# Fitting a minibinder to phospholipase A2 CM-II

The target, acidic phospholipase A2 CM-II from Bitis: DLTQFGNMINKMGQSVFDYIYYGCYCGWGGQGKPRDATDRCCFVHDCCYGKMGTYDTKWTSYKYEFQDGDIICGDKDPQKKELCECDRVAAICFANSRNTYNSKYFGYSSSKCTETEQC

The starting binder, a helical protein of 71 residues: DDELLKEIFDLIDEFNKLPKSSKKNKKAAKELAKELKKKAKKFEKNNDEKNAKKFIKDLKKIIKKLKKVIQ

Predicted structure:
Amino acid sequence: DLTQFGNMINKMGQSVFDYIYYGCYCGWGGQGKPRDATDRCCFVHDCCYGKMGTYDTKWTSYKYEFQDGDIICGDKDPQKKELCECDRVAAICFANSRNTYNSKYFGYSSSKCTETEQC
Amino acid sequence: DDELLKEIFDLIDEFNKLPKSSKKNKKAAKELAKELKKKAKKFEKNNDEKNAKKFIKDLKKIIKKLKKVIQ
Repeated sequence: DLTQFGNMINKMGQSVFDYIYYGCYCGWGGQGKPRDATDRCCFVHDCCYGKMGTYDTKWTSYKYEFQDGDIICGDKDPQKKELCECDRVAAICFANSRNTYNSKYFGYSSSKCTETEQC
Repeated sequence: DDELLKEIFDLIDEFNKLPKSSKKNKKAAKELAKELKKKAKKFEKNNDEKNAKKFIKDLKKIIKKLKKVIQ
């Protein structure tokens, strides 16, 4: 669920609140082309959730662990494991992209988000 | 407390879904988003139940301000 995703982000060294309204894709379903590496993390995450169709990606809880700086998605339910992997990839992506995070993209106008990239 | 955290994320989602694309409300929406981020960072530093309830109250005020701006 989203609280588990937030915990992953925090465990990887980032604040979840840096990503609640960023670029064209961080925060809610978006449009346009991702603005930078961080925004692309969100684009990929949105695509990952989209592949799960009508599954409750926001509030379904899964089993996971933190081990040696890594996130282990060990849920036996395949859909819960897939959801966990979507979140894990994004949390790692945010940490790996931190050095180019730019506050100019926080609160970014959707009117600048044109030429929608397809998953 | 999972219920308070869920309410916080639901309110953030509500803020994000409000239309902000017009030239009139772009600047006001950006300033309200900055205020939201500041309040969220303060809550993150000390996330007990009292501060969660205060953050929820602050979120509701921010959403109300944005709704007034966008008509």

The site combines the target's exposed Phe17, Ile20, Tyr21, Trp28, Trp59 and Phe106 with polar groups such as Ser15, Asp18 and Lys58. The binder meets it mainly through helices 1 and 2, with Phe55 reaching in from helix 3.

All structures and effects on binding described here come from prediction, not laboratory testing. Each mutant is compared with the working design, the best so far, and replacements always refer to the binder.

## Asn16→Val, Lys37→Val and Ala40→Ile

If the binder takes on Asn16→Val, Lys37→Val and Ala40→Ile, its engagement with the target will likely be impaired. Asn16 hydrogen-bonds to the backbone of target Ile20, while Lys37 forms a salt bridge with target Asp18 and a hydrogen bond to target Tyr101. Valine can do none of this, and isoleucine adds bulk against target Phe17. The mutant has no reliable placement, so these explanations remain inferences.

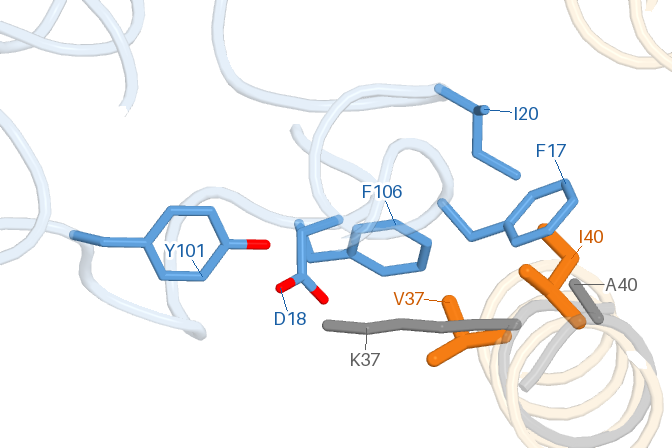
Lys37→Val and Ala40→Ile overlaid on the earlier pose near target Phe17, Asp18 and Tyr101, with old side chains gray, new ones orange and target residues blue. Throughout, dashed lines are the polar contacts of just the one model drawn; the text counts only contacts that most of the models share.

## Lys30→Glu, Lys37→Ala and Lys41→Pro

What Lys30→Glu, Lys37→Ala and Lys41→Pro produce is weaker predicted binding. Both lysines that pair with target Asp18 disappear, as does the donor to the backbone of target Phe106. Proline may also distort helix 2. The mutant's position on the target is uncertain.

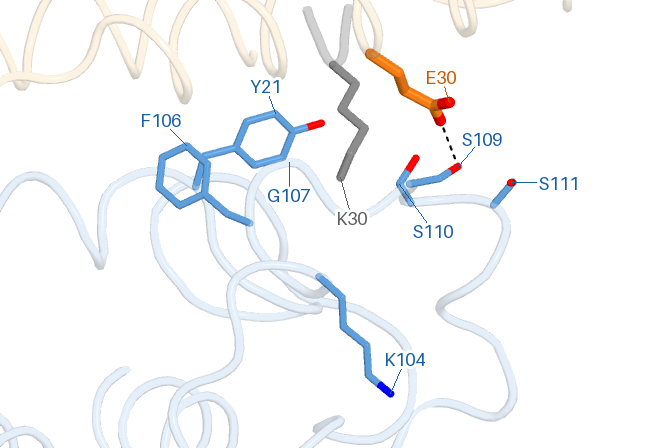
Lys30→Glu near target Lys104, Phe106 and Gly107.

## Asp13→Val and Glu44→Phe

Introduce Asp13→Val and Glu44→Phe and the expected result is a decline in binding. Asp13 pairs with target Lys58, and Glu44 hydrogen-bonds to target Ser15. Nonpolar side chains can sustain neither link, which may be why no dependable complex emerges.

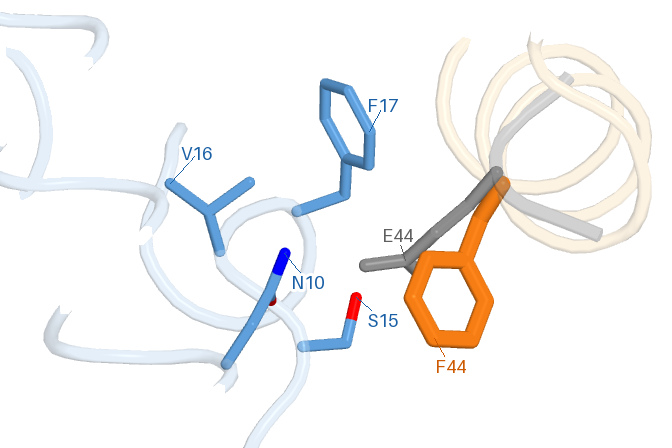
Glu44→Phe overlaid on the earlier pose, beside target Asn10, Ser15, Val16 and Phe17.

## Asn16→Leu, Lys26→Val and Glu44→Pro

The model suggests that Asn16→Leu, Lys26→Val and Glu44→Pro hinder recognition of the target. The original side chains hydrogen-bond to the target's Ile20 backbone, Ser111 and Ser15, respectively. Their replacements cannot, and proline is a poor fit within a helix. The binding arrangement is unresolved.

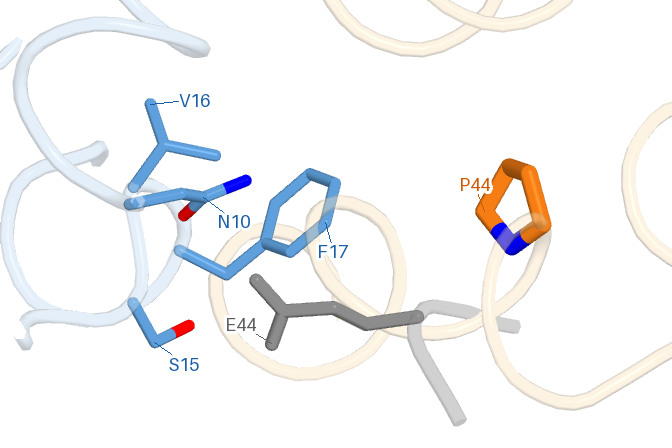
Glu44→Pro overlaid on the earlier pose, near target Ser15 and Phe17.

## Ala33→Met, Lys37→Ala and Ala40→Asn

The mutant with Ala33→Met, Lys37→Ala and Ala40→Asn is predicted to bind worse. The original alanines lie against target Tyr21 and Phe17, where larger groups may not fit, and shortening Lys37 removes its reach to target Asp18. With no trustworthy geometry, crowding and lost attraction cannot be told apart.

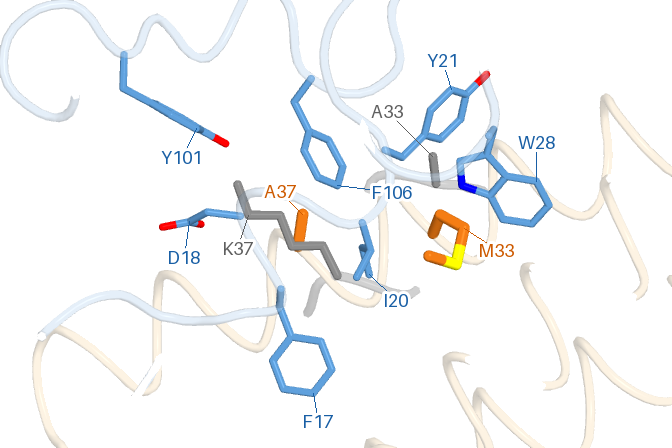
Lys37→Ala and Ala33→Met among target Phe17, Asp18, Tyr21 and Phe106.

## Lys37→Phe and Phe55→Tyr

With Lys37→Phe and Phe55→Tyr, engagement will likely be impaired. A ring at 37 might suit neighboring target Phe106, but it gives up the charge that complements target Asp18. Tyrosine adds a hydroxyl to the ring touching target Phe17. The model cannot settle where this mutant sits.

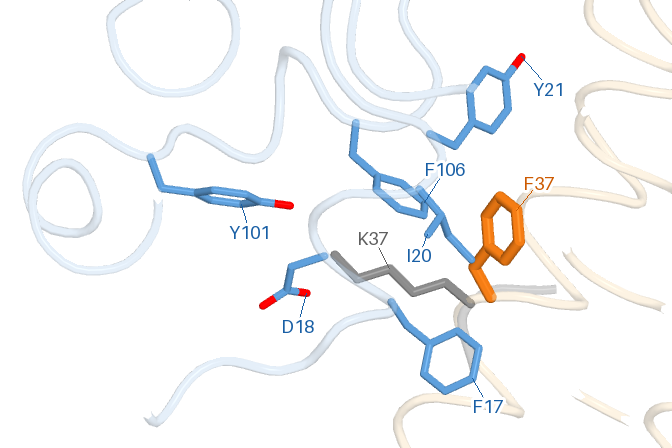
Lys37→Phe near target Asp18, Tyr101 and Phe106.

## Phe15→His and Ala33→Ile

Phe15→His and Ala33→Ile together produce weaker predicted binding. Both original residues rest against target Tyr21. Histidine is smaller and more polar than phenylalanine, while isoleucine is bulkier than alanine, so the pair may spoil the fit around that ring. No convincing complex is available to check this.

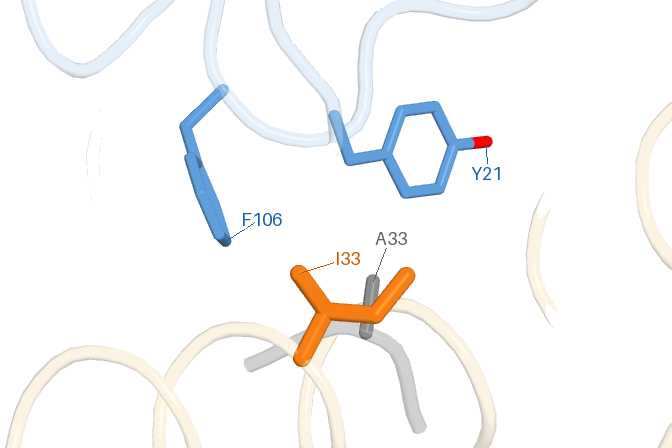
Ala33→Ile beside target Tyr21 and Phe106.

## Ile12→Leu and Ala40→Glu

Introduce Ile12→Leu and Ala40→Glu and binding is expected to decline. Ile12 fits against target Phe17 and Ile20, and leucine alters its branching. Glutamate brings bulk and charge to a position facing target Phe17, plausibly the greater disturbance, though the mutant's placement is too uncertain to tell.

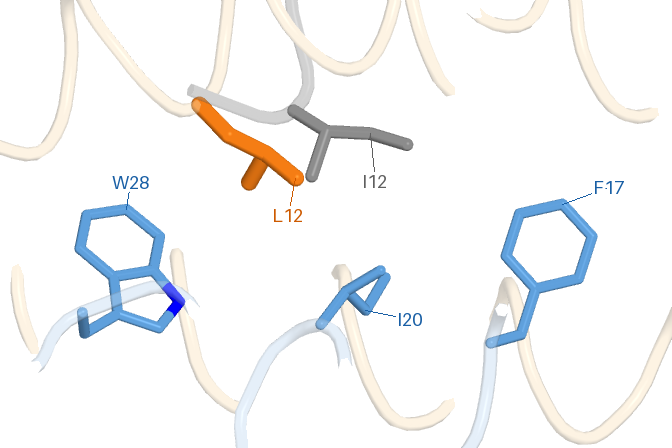
Ile12→Leu near target Phe17, Ile20 and Trp28.

## Asp13→Phe, Lys26→Leu and Lys34→His

The model suggests that Asp13→Phe, Lys26→Leu and Lys34→His leave recognition about the same. Phe13 trades a salt bridge for packing against target Leu2, Trp28 and Lys58, while binder Asp10 takes over the pairing with that lysine. Leu26 still meets target Ser109 but loses the hydrogen bond to target Ser111. Position 34 only grazes target Phe106, before and after. Gains and losses may cancel, and the starting binder remains the working design.

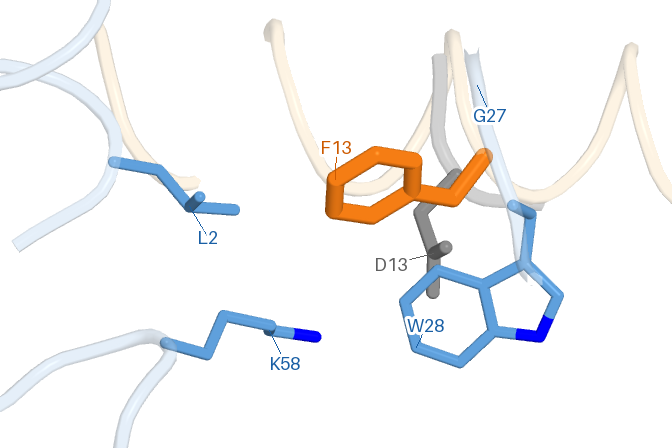
Asp13→Phe beside target Leu2, Trp28 and Lys58.

## Lys6→Arg, Pro19→Gly and Ala29→Ile

The mutant with Lys6→Arg, Pro19→Gly and Ala29→Ile is predicted to bind far better. Arginine lies against target Trp59 as lysine does, and its flat, charged tip is well suited to an aromatic ring. Gly19 and Ile29 brush target Tyr21, where their predecessors have no steady target contact.

Other binder residues gain more: Asp10 pairs with target Lys58, Asn16 meets target Tyr21, and Lys20 hydrogen-bonds to the backbone of target Trp28. Binder Lys17 also no longer sits close to the like charge of target Lys58. Removing proline may let the end of helix 1 settle, but no replacement can be credited alone. All three enter the working design.

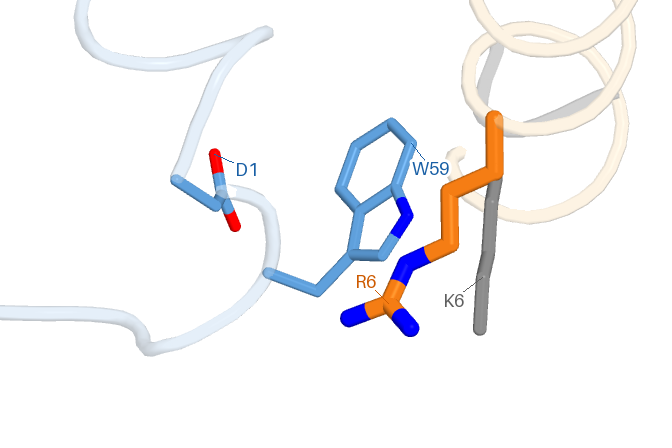
Lys6→Arg near target Asp1 and Trp59.

## Lys20→Arg and Lys30→Arg

If the binder takes on Lys20→Arg and Lys30→Arg, engagement will likely be preserved. Arg20 keeps the bond to the backbone of target Trp28 and also reaches that of target Gly23 and Cys26. Arg30 exchanges the backbone of target Lys104 for that of Ser103, retaining Phe106. The extra hydrogen bonding brings no clear predicted benefit, and the lysines stay.

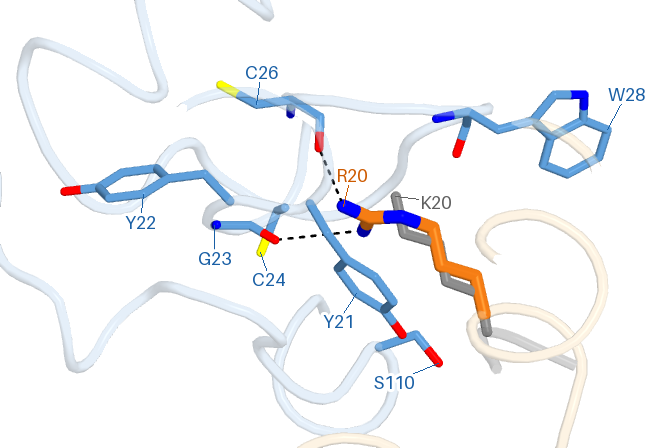
Lys20→Arg near target Gly23, Cys26 and Trp28.

## Ala40→Gly and Asn47→Lys

What Ala40→Gly and Asn47→Lys produce is tighter predicted binding. Lys47, in a loop, hydrogen-bonds to target Asn10, whereas the shorter asparagine has no steady partner. Glycine largely withdraws from target Phe17, and binder Leu36 now meets that ring, perhaps because helix 2 can seat differently.

Binder Phe9 and Lys34 gain packing with target Leu2 and Phe106, respectively. In exchange, binder Asp10 loses its salt bridge and Lys30 lets go of target Phe106 and Gly107. Either replacement could drive the gain, and both join the working design.

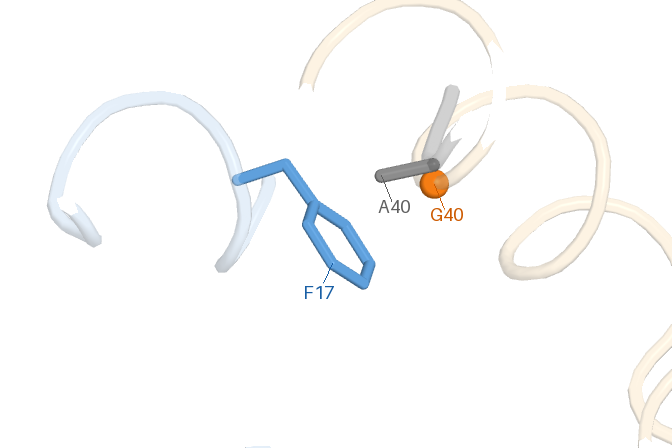
Ala40→Gly beside target Phe17.

## Lys30→Trp, Lys37→Trp and Phe55→Glu

Introduce Lys30→Trp, Lys37→Trp and Phe55→Glu and the prediction is a steep decline in binding. Trp30 touches target Gly107 but loses the bond to the backbone of target Lys104. Trp37 retains contact with target Phe17 and Phe106 and hydrogen-bonds to target Asp18, while Glu55 abandons target Phe17. The binder shifts, pulling its Ile12 off target Phe17 and its Phe15 off target Tyr21. New contacts near the binder's N-terminus apparently cannot compensate.

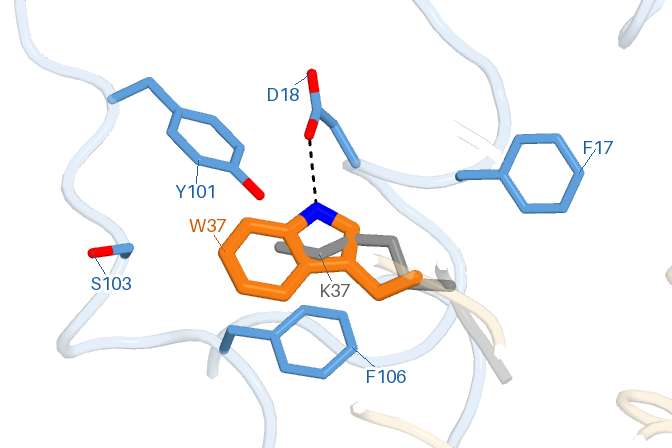
Lys37→Trp among target Phe17, Asp18, Ser103 and Phe106.

## Asp13→Glu and Glu44→Leu

The model suggests that Asp13→Glu and Glu44→Leu hinder recognition. Glu13 preserves the contacts with target Trp28 and Lys58, which points to position 44 as the likelier cause. In the working design, Glu44 hydrogen-bonds to target Asn10, Ser15 and the backbone of Val16. Leucine offers only nonpolar contact with target Val16 and Phe17, and binder Lys47 loses its bond to target Asn10 too.

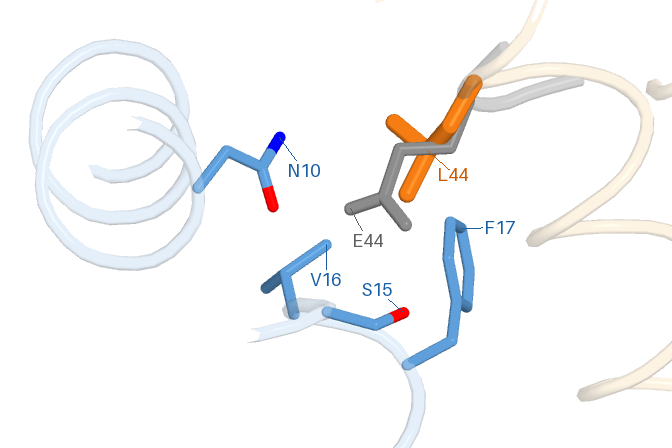
Glu44→Leu near target Asn10, Ser15, Val16 and Phe17.

## Asn16→Glu, Lys30→Asn and Glu44→Lys

The mutant with Asn16→Glu, Lys30→Asn and Glu44→Lys is predicted to bind far worse. Glutamate cannot donate a hydrogen bond to the backbone of target Ile20, and asparagine may fall short of target Lys104. Lysine puts a donor where Glu44 serves as an acceptor. These mismatches are inferred, since no credible docking arrangement emerges.

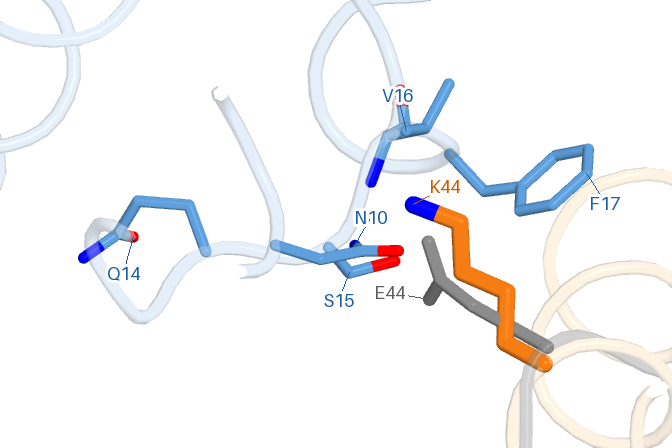
Glu44→Lys overlaid on the earlier pose, near target Asn10, Ser15 and Val16.

## Arg6→Met, Ile12→Trp and Phe15→Asn

With Arg6→Met, Ile12→Trp and Phe15→Asn, engagement will likely be severely impaired. Met6 still meets target Trp59 and adds target Thr3. Trp12, however, keeps target Ile20 while losing Phe17, and Asn15 leaves target Tyr21. Binder Asn16 also swaps its bond to the backbone of target Ile20 for one to target Trp28. Disrupted packing along helix 1 probably accounts for the loss.

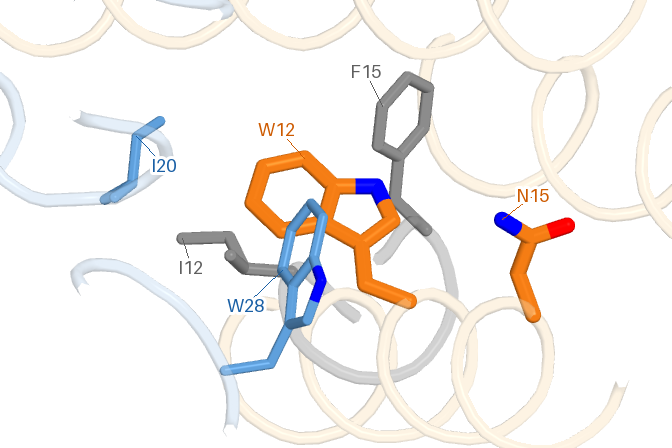
Ile12→Trp and Phe15→Asn near target Ile20 and Trp28, with the old binder overlaid on the new pose.

## Arg6→Gln and Phe9→Tyr

Arg6→Gln and Phe9→Tyr leave predicted binding essentially unaltered. Glutamine still lies against target Trp59, suggesting that a positive charge is not essential there. Tyrosine keeps the contacts with target Leu2 and Trp59 and adds Thr3, while binder Lys30 loses its backbone hydrogen bond to the target. The working design is retained.

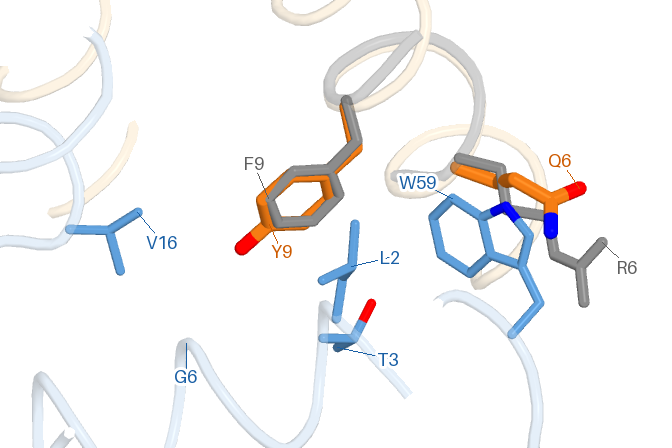
Phe9→Tyr and Arg6→Gln near target Leu2, Thr3 and Trp59.

## Lys26→Met and Glu44→Asp

Introduce Lys26→Met and Glu44→Asp and binding is expected to decline. Methionine stays against target Ser109 but cannot keep the bond to target Ser111. Aspartate retains the charge of Glu44 yet loses the bonds to target Asn10, Ser15 and Val16, touching only Phe17. Since the earlier Leu26 mutant tolerates losing Ser111, the shorter reach at 44 is the likelier cause.

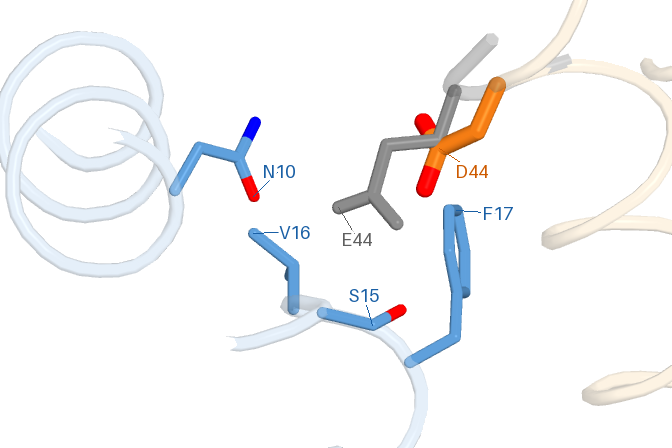
Glu44→Asp near target Asn10, Ser15, Val16 and Phe17.

## What the target asks of a binder

The best design carries Lys6→Arg, Pro19→Gly, Ala29→Ile, Ala40→Gly and Asn47→Lys. It is predicted to bind far better than the starting binder, with a confidently modelled interface.

Its sequence: DDELLREIFDLIDEFNKLGKSSKKNKKAIKELAKELKKKGKKFEKNKDEKNAKKFIKDLKKIIKKLKKVIQ

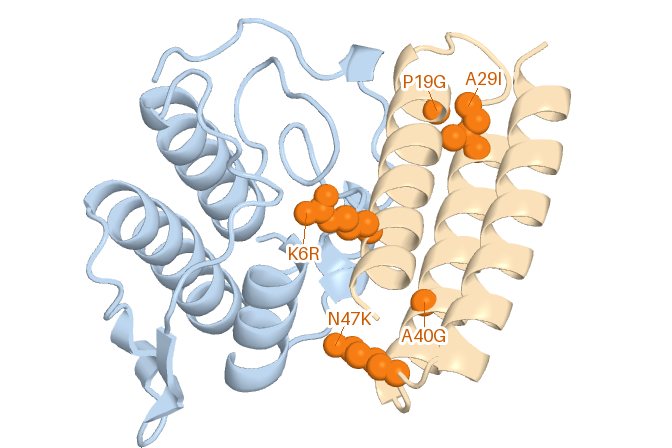
The whole final complex, with the target pale blue, the binder pale orange and side chains that differ from the start as orange spheres.

Because every mutant combines replacements, preferences at single positions are inferences. The predictions favor a close nonpolar fit around target Phe17, Ile20 and Tyr21, supplied by binder Ile12, Phe15, Leu36 and Phe55, with small residues at 33 and 40. Near target Trp59, they accept phenylalanine or tyrosine at binder position 9 and arginine or glutamine at 6. Gly19 and Ile29 accompany the largest gain, although their direct contacts are slight.

Around this core, the predictions favor polar groups of the proper reach: binder Asn16 and a lysine or arginine at 20 for the target backbone, Glu44 for target Asn10, Ser15 and Val16, and Lys47 for target Asn10. They also favor keeping binder Lys37, which finally lies against target Phe17 and Phe106 while binder Lys41 pairs with target Asp18. Binder positions 13, 26 and 30 appear more forgiving.

The changes that the predictions disfavor are bulk at 12, 33 or 40, polar residues at 15 or 55, proline within helix 2, and the loss of Asn16 or Lys37. At 44, every alternative tried, even aspartate, belongs to a mutant with weaker predicted binding.